Designing a minibinder for FurA

The target is the transcriptional regulator FurA, with the sequence: MATAMHRDEAEAHLRAAGLKVTAPRLAVLEAVTGNGHLDADAVHARVVDALPGTPLQSVYNVLGALHGAGLLRRIEPAGSAALYESRIGDNHHHVVCTRCHAVADVDCVVGEAPCLVPSTAGGFAIHTAEVTFWGLCADCQREATG

The starting binder is: SHERLLSEMRQVFRLGDLEIRLRMRALEVDGRRIARVEAETLRDGRVLERMVQNKEVPSPRIREVRFGFRHRGLRFEVKLTLQ

Modelled complex:
């Protein structure tokens, strides 16, 4: 299977997280999985294709529940709406286009300089480091030069 | 003055032909809690710029510190979560 999620897989994820399986939760989880970084309006648009009449507030509530259960990550780039993604369980980082606001994942270069596991001493320690970069994406660079 | 390293994390990124190396440290300096981020930008192994920022973290209630950097039109932010 590509990055798209089967209904059965989505149900399994909800049950494993201790959440009741509901149509809105399935639709939201399916909408985000394999579709990059979406704000709540973009998720809502996809959900209404599957569940017409779903209110935007319901999508917010479901996104919050899925995020709280660890099934989605929420990122909040400065100056942008919160974005949701299905990629979880790792430290990863983002590049935001300053013109079109497209967001892409950026990973540490493990093979050359591995991300070190933080050490703890005396209760003042770095738990995570999230890095966001802003620049022009390839498409916007072509428009600027072209 | 007396400086003690309490925690360190390093990350390396490549954006095109630019490499960004980050060293994030939690320090105790003369009894004060300091978060420090050192950033280097490189191209073809050559250091183009070195940047360092320090912020005091005077209370254990402070769980998050942000550092903003700029290198020749590239802007980036390092958000540290502390414990």
């Amino acid at each position: 299977m590509a990055t798209a999620m089967h209904r059965d897989e989505a149900e399994a994820h909800l049950r494993a997280a201790g959440l009741k399986v509901t149509a809105p939760r399935l639709a939201v989880l399916e909408a985000v999985t394999g579709n990059g970084h979406l704000d709540a309006d973009a998720v809502h648009a996809r959900v209404v294709d599957a569940l017409p009449g779903t209110p935007l507030q319901s999508v917010y509530n479901v996104l919050g529940a899925l995020h709280g259960a660890g099934l989605l990550r929420r990122i909040e780039p400065a100056g942008s709406a919160a974005l949701y993604e299905s990629r979880i369980g790792d430290n990863h980082h983002h590049v935001v286009c300053t013109r079109c606001h497209a967001v892409a994942d950026v990973d540490c270069v493990v093979g050359e300089a591995p991300c070190l596991v933080p050490s703890t001493a005396g209760g003042f320690a770095i738990h995570t480091a999230e890095v966001t970069f802003w620049g022009l994406c390839a498409d916007c660079q072509r428009e600027a030069t072209g | 003055s007396h400086e003690r390293l309490l925690s360190e994390m390093r990350q390396v990124f490549r954006l095109g032909d630019l490499e960004i190396r980050l060293r994030m440290r939690a320090l105790e300096v003369d009894g004060r809690r300091i978060a420090r981020v050192e950033a280097e930008t490189l191209r073809d192994g050559r250091v183009l710029e070195r940047m360092v920022q320090n912020k005091e973290v005077p209370s254990p209630r402070i769980r998050e510190v942000r550092f903003g950097f700029r290198h020749r039109g590239l802007r980036f932010e390092v958000k540290l979560t502390l414990q």

Every structure here is generated by a model and every effect on binding is predicted from those structures, so nothing is measured.

Would M9L/F13L leave the binder binding any differently from the starting design, our initial running best? No, predicted binding is essentially the same. In the first strand, the binder's L9 keeps target I126 and A129 but loses P118 and T128. In the following loop, its L13 covers target H93, C108, V131 and F133 as phenylalanine does, suggesting that this patch needs no aromatic ring.

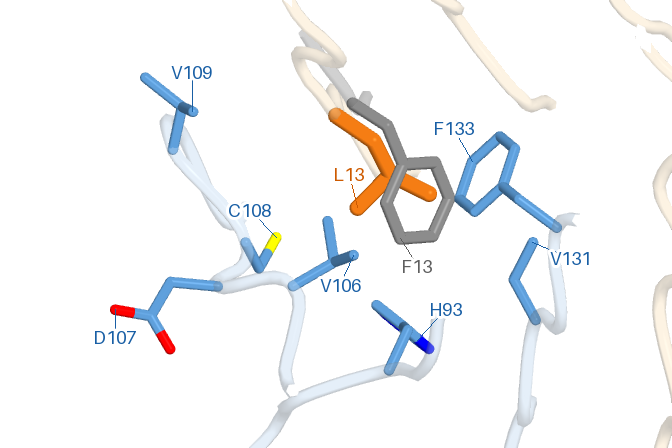
F13L beside target H93, C108, V131 and F133, with the old side chain gray, the new one orange and target residues blue. These views use one predicted model apiece and draw its polar contacts as dashes; the text counts only contacts that most of the models share.

Does L6I/L80M impair binding? No, the model leaves it intact. The binder's first-strand I6 still rests on target F124 and adds T120 and a backbone hydrogen bond to V117. Its sixth-strand M80 keeps target I126 but gives up A129. Both changes preserve hydrophobic character, which may explain the tolerance.

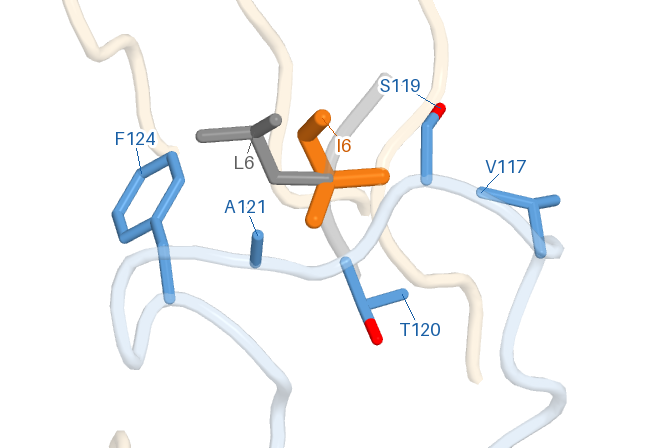
L6I near target V117, T120 and F124.

Is V57I/F76Y expected to keep, gain or lose binding? It is likely to keep it. The binder's loop residue 57 stays against target F124, and its sixth-strand Y76 keeps a ring on target F133 while also reaching V131. Binder I20 loses F133, so the packing is mostly redistributed.

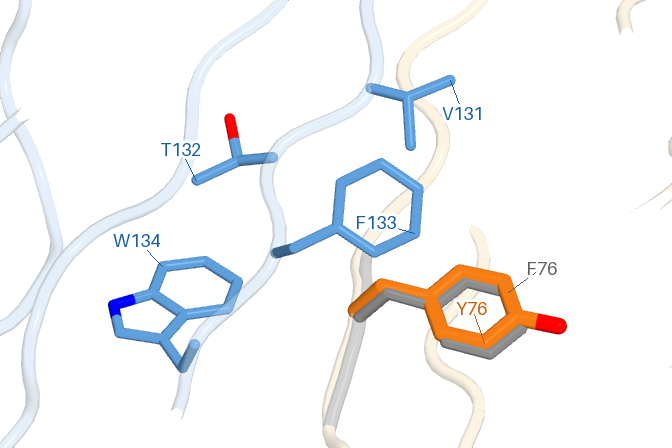
F76Y near target V131 and F133.

Would R14H/R75H/L80V make a difference? Essentially none is predicted. In the binder's loop, H14 keeps target V109 but loses arginine's salt bridge to E112, which therefore looks dispensable. In its sixth strand, H75 retains packing and backbone pairing with target W134, while the shorter V80 reaches I126 but no longer A129.

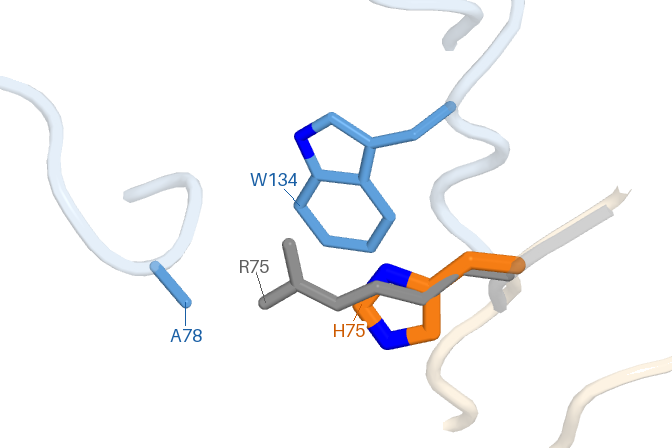
R75H near target A78 and W134.

Does A26Y/T81N weaken binding? No, computed binding holds steady. The binder's second-strand Y26 spreads from target F124 onto A125 and I126, while binder V57 and L80 lose contact with that patch. Its sixth-strand N81 keeps threonine's hydrogen bonds with target H127 and T128 and adds one to E130, without evident benefit.

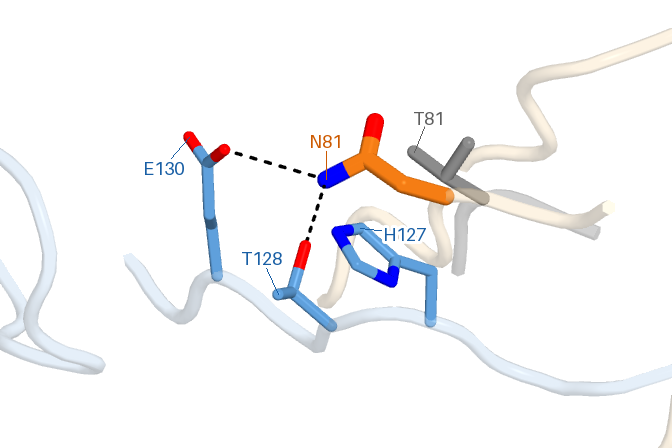
T81N near target H127, T128 and E130.

What is expected of S7D/L15G? It is likely to keep binding. Like serine, the binder's first-strand D7 touches target A125 and hydrogen-bonds to the I126 backbone. Glycine strips binder loop position 15 of its contact with target F133, apparently an affordable loss.

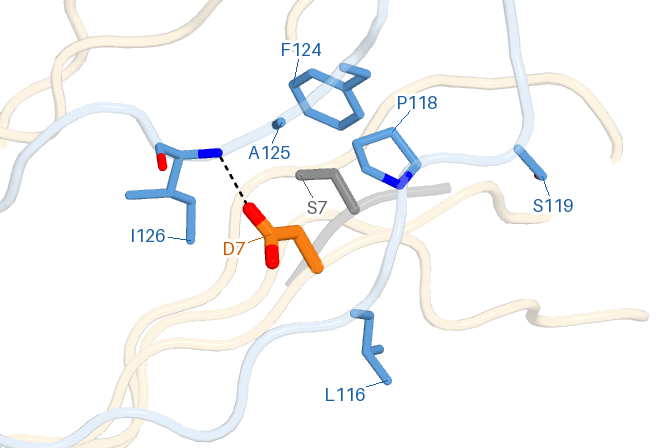
S7D near target A125 and I126.

Would L15Q/A26G/L82E shift binding? No, the prediction is about level. The binder's Q15 still lies on target F133, while G26 only grazes F124 and I126. Its sixth-strand E82 keeps target F124 and trades I126 for packing and a hydrogen bond at A125, perhaps compensating for the lost leucine. The starting design remains the running best.

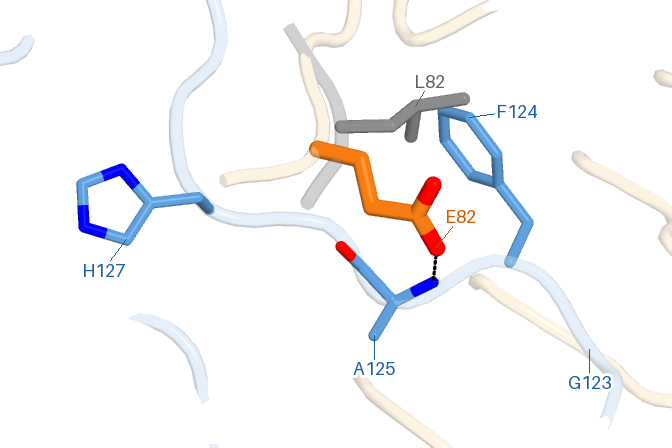
L82E near target F124 and A125, with the old binder laid onto the new pose.

Does F13P/T41I impair binding? No, it improves predicted binding and becomes the running best. The binder's P13 gives up target C108 but keeps H93, V131 and F133, and nearby binder Q11 trades its hydrogen bond to the target A129 backbone for bonds to N91 and H93. Proline may stiffen the loop while keeping it nonpolar. The binder's third-strand I41, like threonine, makes no lasting target contact, but this step cannot separate the two changes.

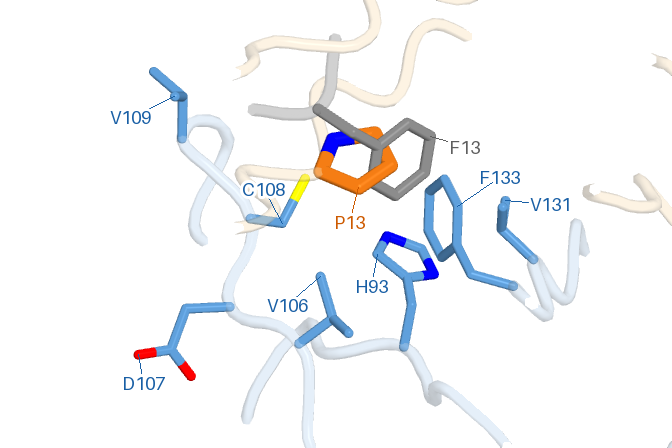
F13P near target H93, V131 and F133.

Should Q11M/P13F keep, gain or lose binding? It is likely to lose binding. The binder's first-strand M11 touches target H93, C108 and A129 but cannot replace glutamine's hydrogen bonds to N91 and H93. Its F13 adds target V106 and C108, while binder R14 loses its backbone bond to target D107. The polar contacts and loop shape may matter more than extra packing.

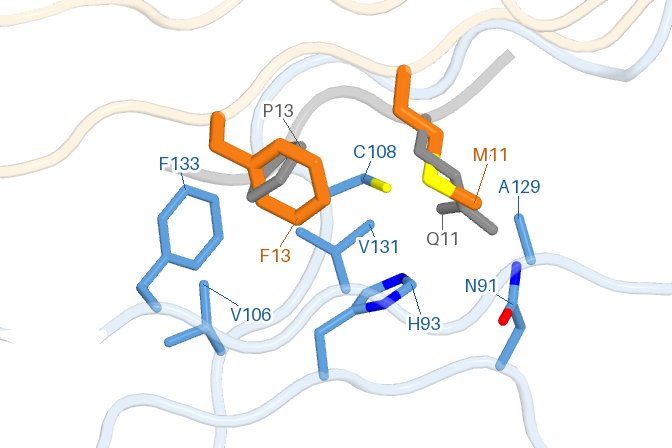
P13F and Q11M near target N91, H93, C108 and F133.

Would E49A/G68P/G73D alter binding? Yes, the binder is predicted to bind more strongly, and all three changes are carried forward. Binder positions 49 and 68, in the fourth and fifth strands, have no steady target contact before or after, and loop position 73 merely stops brushing target W134. The contacts do not explain the gain.

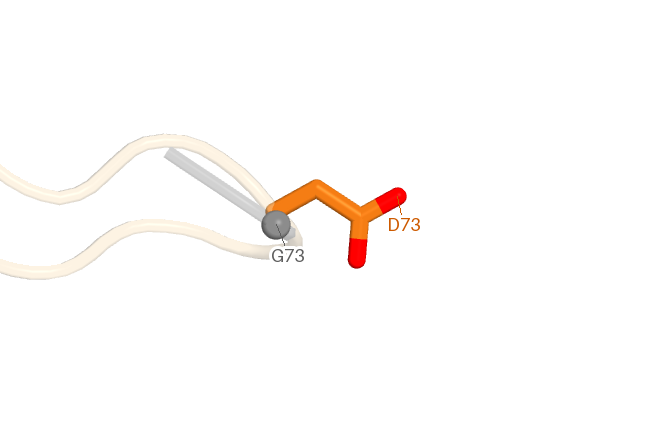
G73D, with no target residue close enough to be drawn.

Does P13H/A26L/Q83R impair binding? Yes, predicted binding is greatly impaired. The binder's H13 hydrogen-bonds to target H93 and adds V131, while binder Q11 loses target N91 and H93. Binder L26 adds target A125, and the terminal R83 keeps H127 but loses packing on A125 and a backbone bond to F124. A polar ring may sit badly beside target V131 and F133, though any of these changes could contribute.

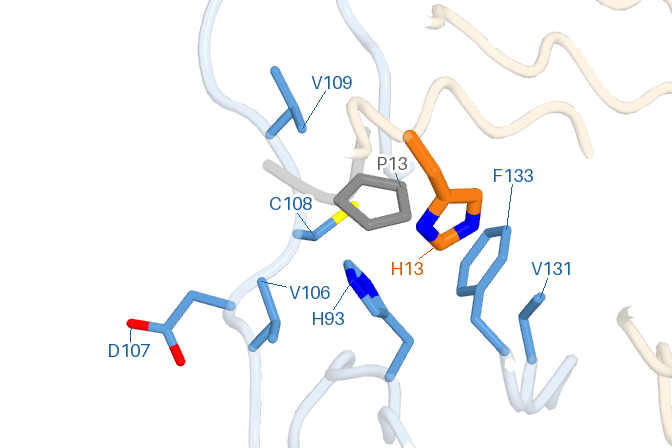
P13H near target H93, V131 and F133.

What is the outlook for L6Y/P13H? It is likely to lose a great deal of binding. The binder's Y6 keeps target F124 and adds T120. Its H13 extends onto target C108 and V131, but binder Q11 stops packing against target H93 and binder R14 loses its backbone bond to D107. Histidine at 13 is common to this step and the previous one, making it the likelier cause.

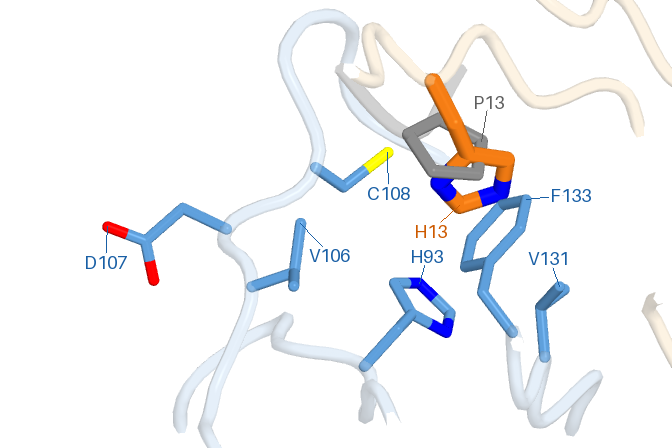
P13H near target H93, C108, V131 and F133.

Would M9L/A26Q bind any differently from the running best? Not appreciably, in the model. The binder's L9 exchanges target T128 for L116 while keeping I126 and A129. Its Q26 leaves target F124, keeps I126 and hydrogen-bonds to the A125 backbone. Binder S7, V57 and L80 lose contacts nearby, so gains and losses may cancel.

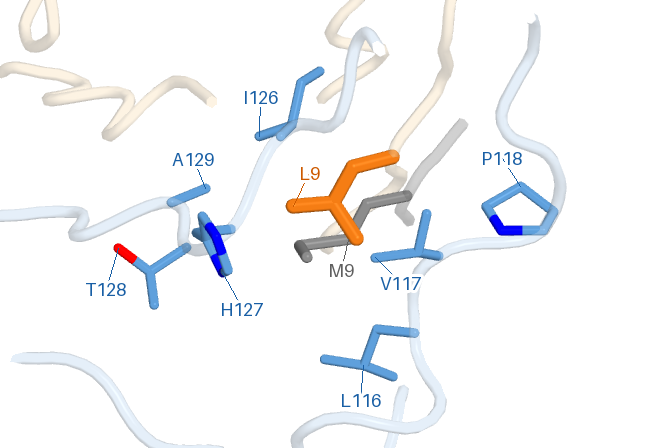
M9L near target L116, I126 and A129.

Does E8L/R33Q harm binding? No, it is predicted to stay intact. The binder's first-strand position 8 only skims the target loop around P114 and L116, as either glutamate or leucine. Its third-strand Q33 lies on target F124 as arginine does, suggesting that the charge there matters little.

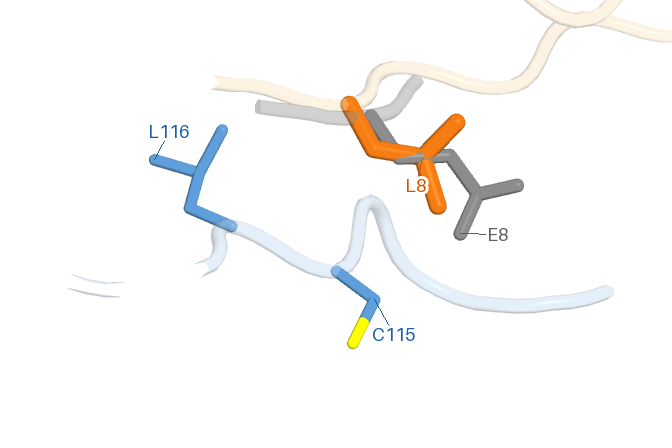
E8L near target C115 and L116.

Is P13Q/E77D expected to keep, gain or lose binding? A large loss is likely. The binder's sixth-strand D77 preserves glutamate's backbone pairing with target T132 and packing on W134. Its Q13 adds target C108 and a hydrogen bond to H93, but binder Q11 loses target N91 and binder V12 loses its backbone bond to V109. Again, a polar replacement for proline seems to unsettle the loop.

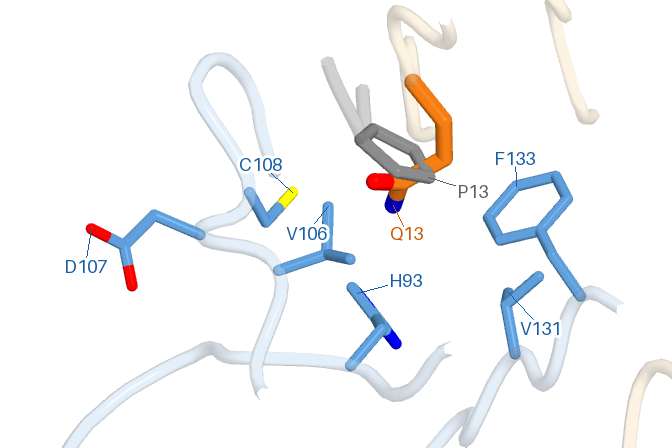
P13Q near target H93, C108 and F133.

Would Q11M/P13F/V57I change binding? Yes, weaker binding is predicted. The binder's M11 and F13 spread over more target surface, including C108, but Q11's hydrogen bonds to target N91 and H93 disappear, as does binder R14's bond to target D107. Binder I57 stays on target F124. With V57I harmless earlier and Q11M/P13F already costly, that pair is probably responsible.

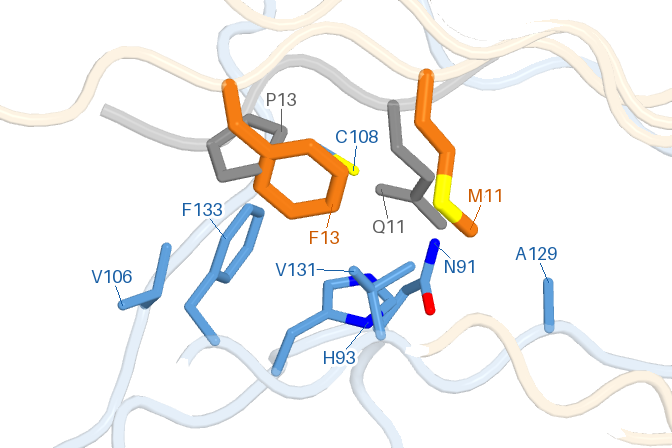
P13F and Q11M near target H93, V106, C108 and A129.

Does Q11H/P13H impair binding? Yes, severely, according to the prediction. The binder's H11 rests on target A129, without glutamine's bonds to N91 and H93. Its H13 bonds to target H93 and adds V131, while binder R14 again loses target D107. A new hydrogen bond at 13 apparently cannot make up for these losses.

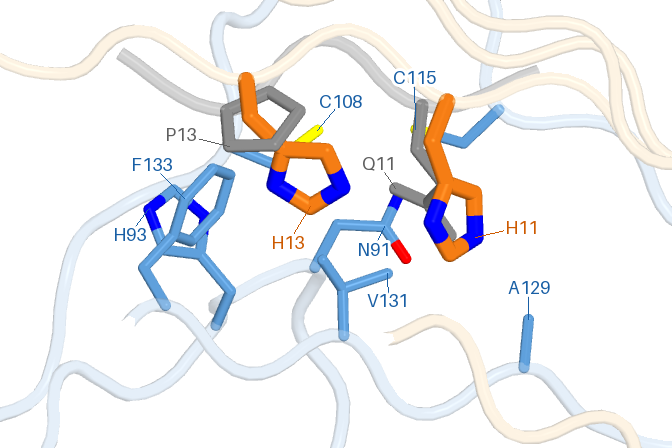
P13H and Q11H near target N91, H93, A129 and F133.

How is M9R/L22D expected to fare? It is likely to gain binding, and it becomes the running best. The binder's R9 gives up target T128 and A129 but keeps I126, forms a salt bridge with E112 and hydrogen-bonds to the H127 backbone. Arginine suits this spot, offering a long stem for packing and a positive tip for the acid. The binder's second-strand D22 largely withdraws from target V131, and its Q11 moves from target H93 to A129. R9 is the plausible source of the gain, though it is not tested alone.

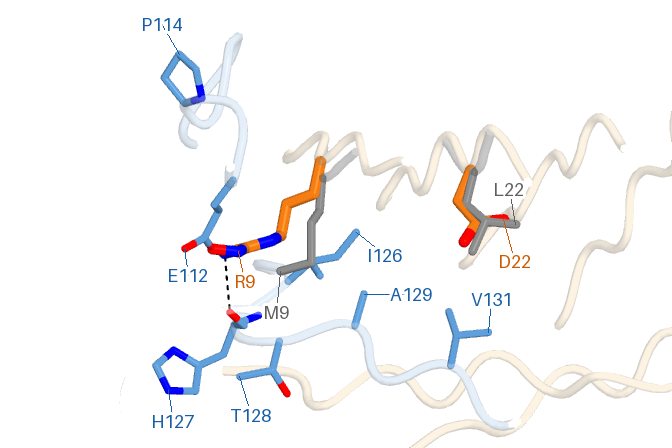
M9R and L22D near target E112, I126, H127 and V131.

Would E8F/R33M leave binding any different? No, it is computed to be much the same. The binder's F8 now settles against target A113, where glutamate only skims the loop. Its M33 keeps target F124 but loses arginine's hydrogen bond to the G122 backbone. Neither change is retained.

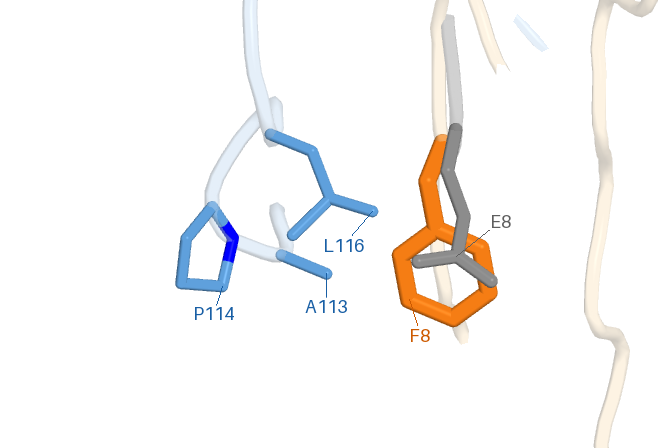
E8F near target A113, P114 and L116.

The overall best carries F13P/T41I, E49A/G68P/G73D and M9R/L22D, and is predicted to bind far better than the start, with a confidently modelled interface. Its sequence is: SHERLLSERRQVPRLGDLEIRDRMRALEVDGRRIARVEAEILRDGRVLARMVQNKEVPSPRIREVRFPFRHRDLRFEVKLTLQ

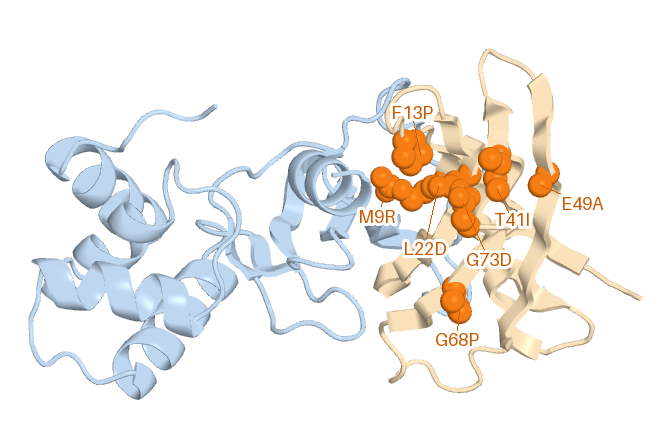
The final complex, with the target pale blue, the binder pale orange and side chains that differ from the start as orange spheres.

What does FurA want from a binder? The predictions favor a strand that pairs with the target from A125 to W134, here through the backbones of binder R75, E77, K79, T81 and Q83, with K79 also bridging to target E130. They favor mostly hydrophobic cover on either side: binder L6, A26, V57, L80 and L82 over target F124 and I126, and binder P13, L15, I20 and F76 over target V131 and F133. Many of these positions tolerate substitution, and extra bulk alone brings no predicted gain.

The most sensitive region is the end of the binder's first strand and the loop after it, where V12 and R14 pair with the backbone of target V109 and D107. The predictions favor arginine at binder position 9 for target E112, glutamine at 11 for target N91, and a nonpolar residue at 13, preferably proline. They argue against replacing Q11 and P13 together, and most strongly against histidine or glutamine at 13, which accompanies a large predicted loss every time.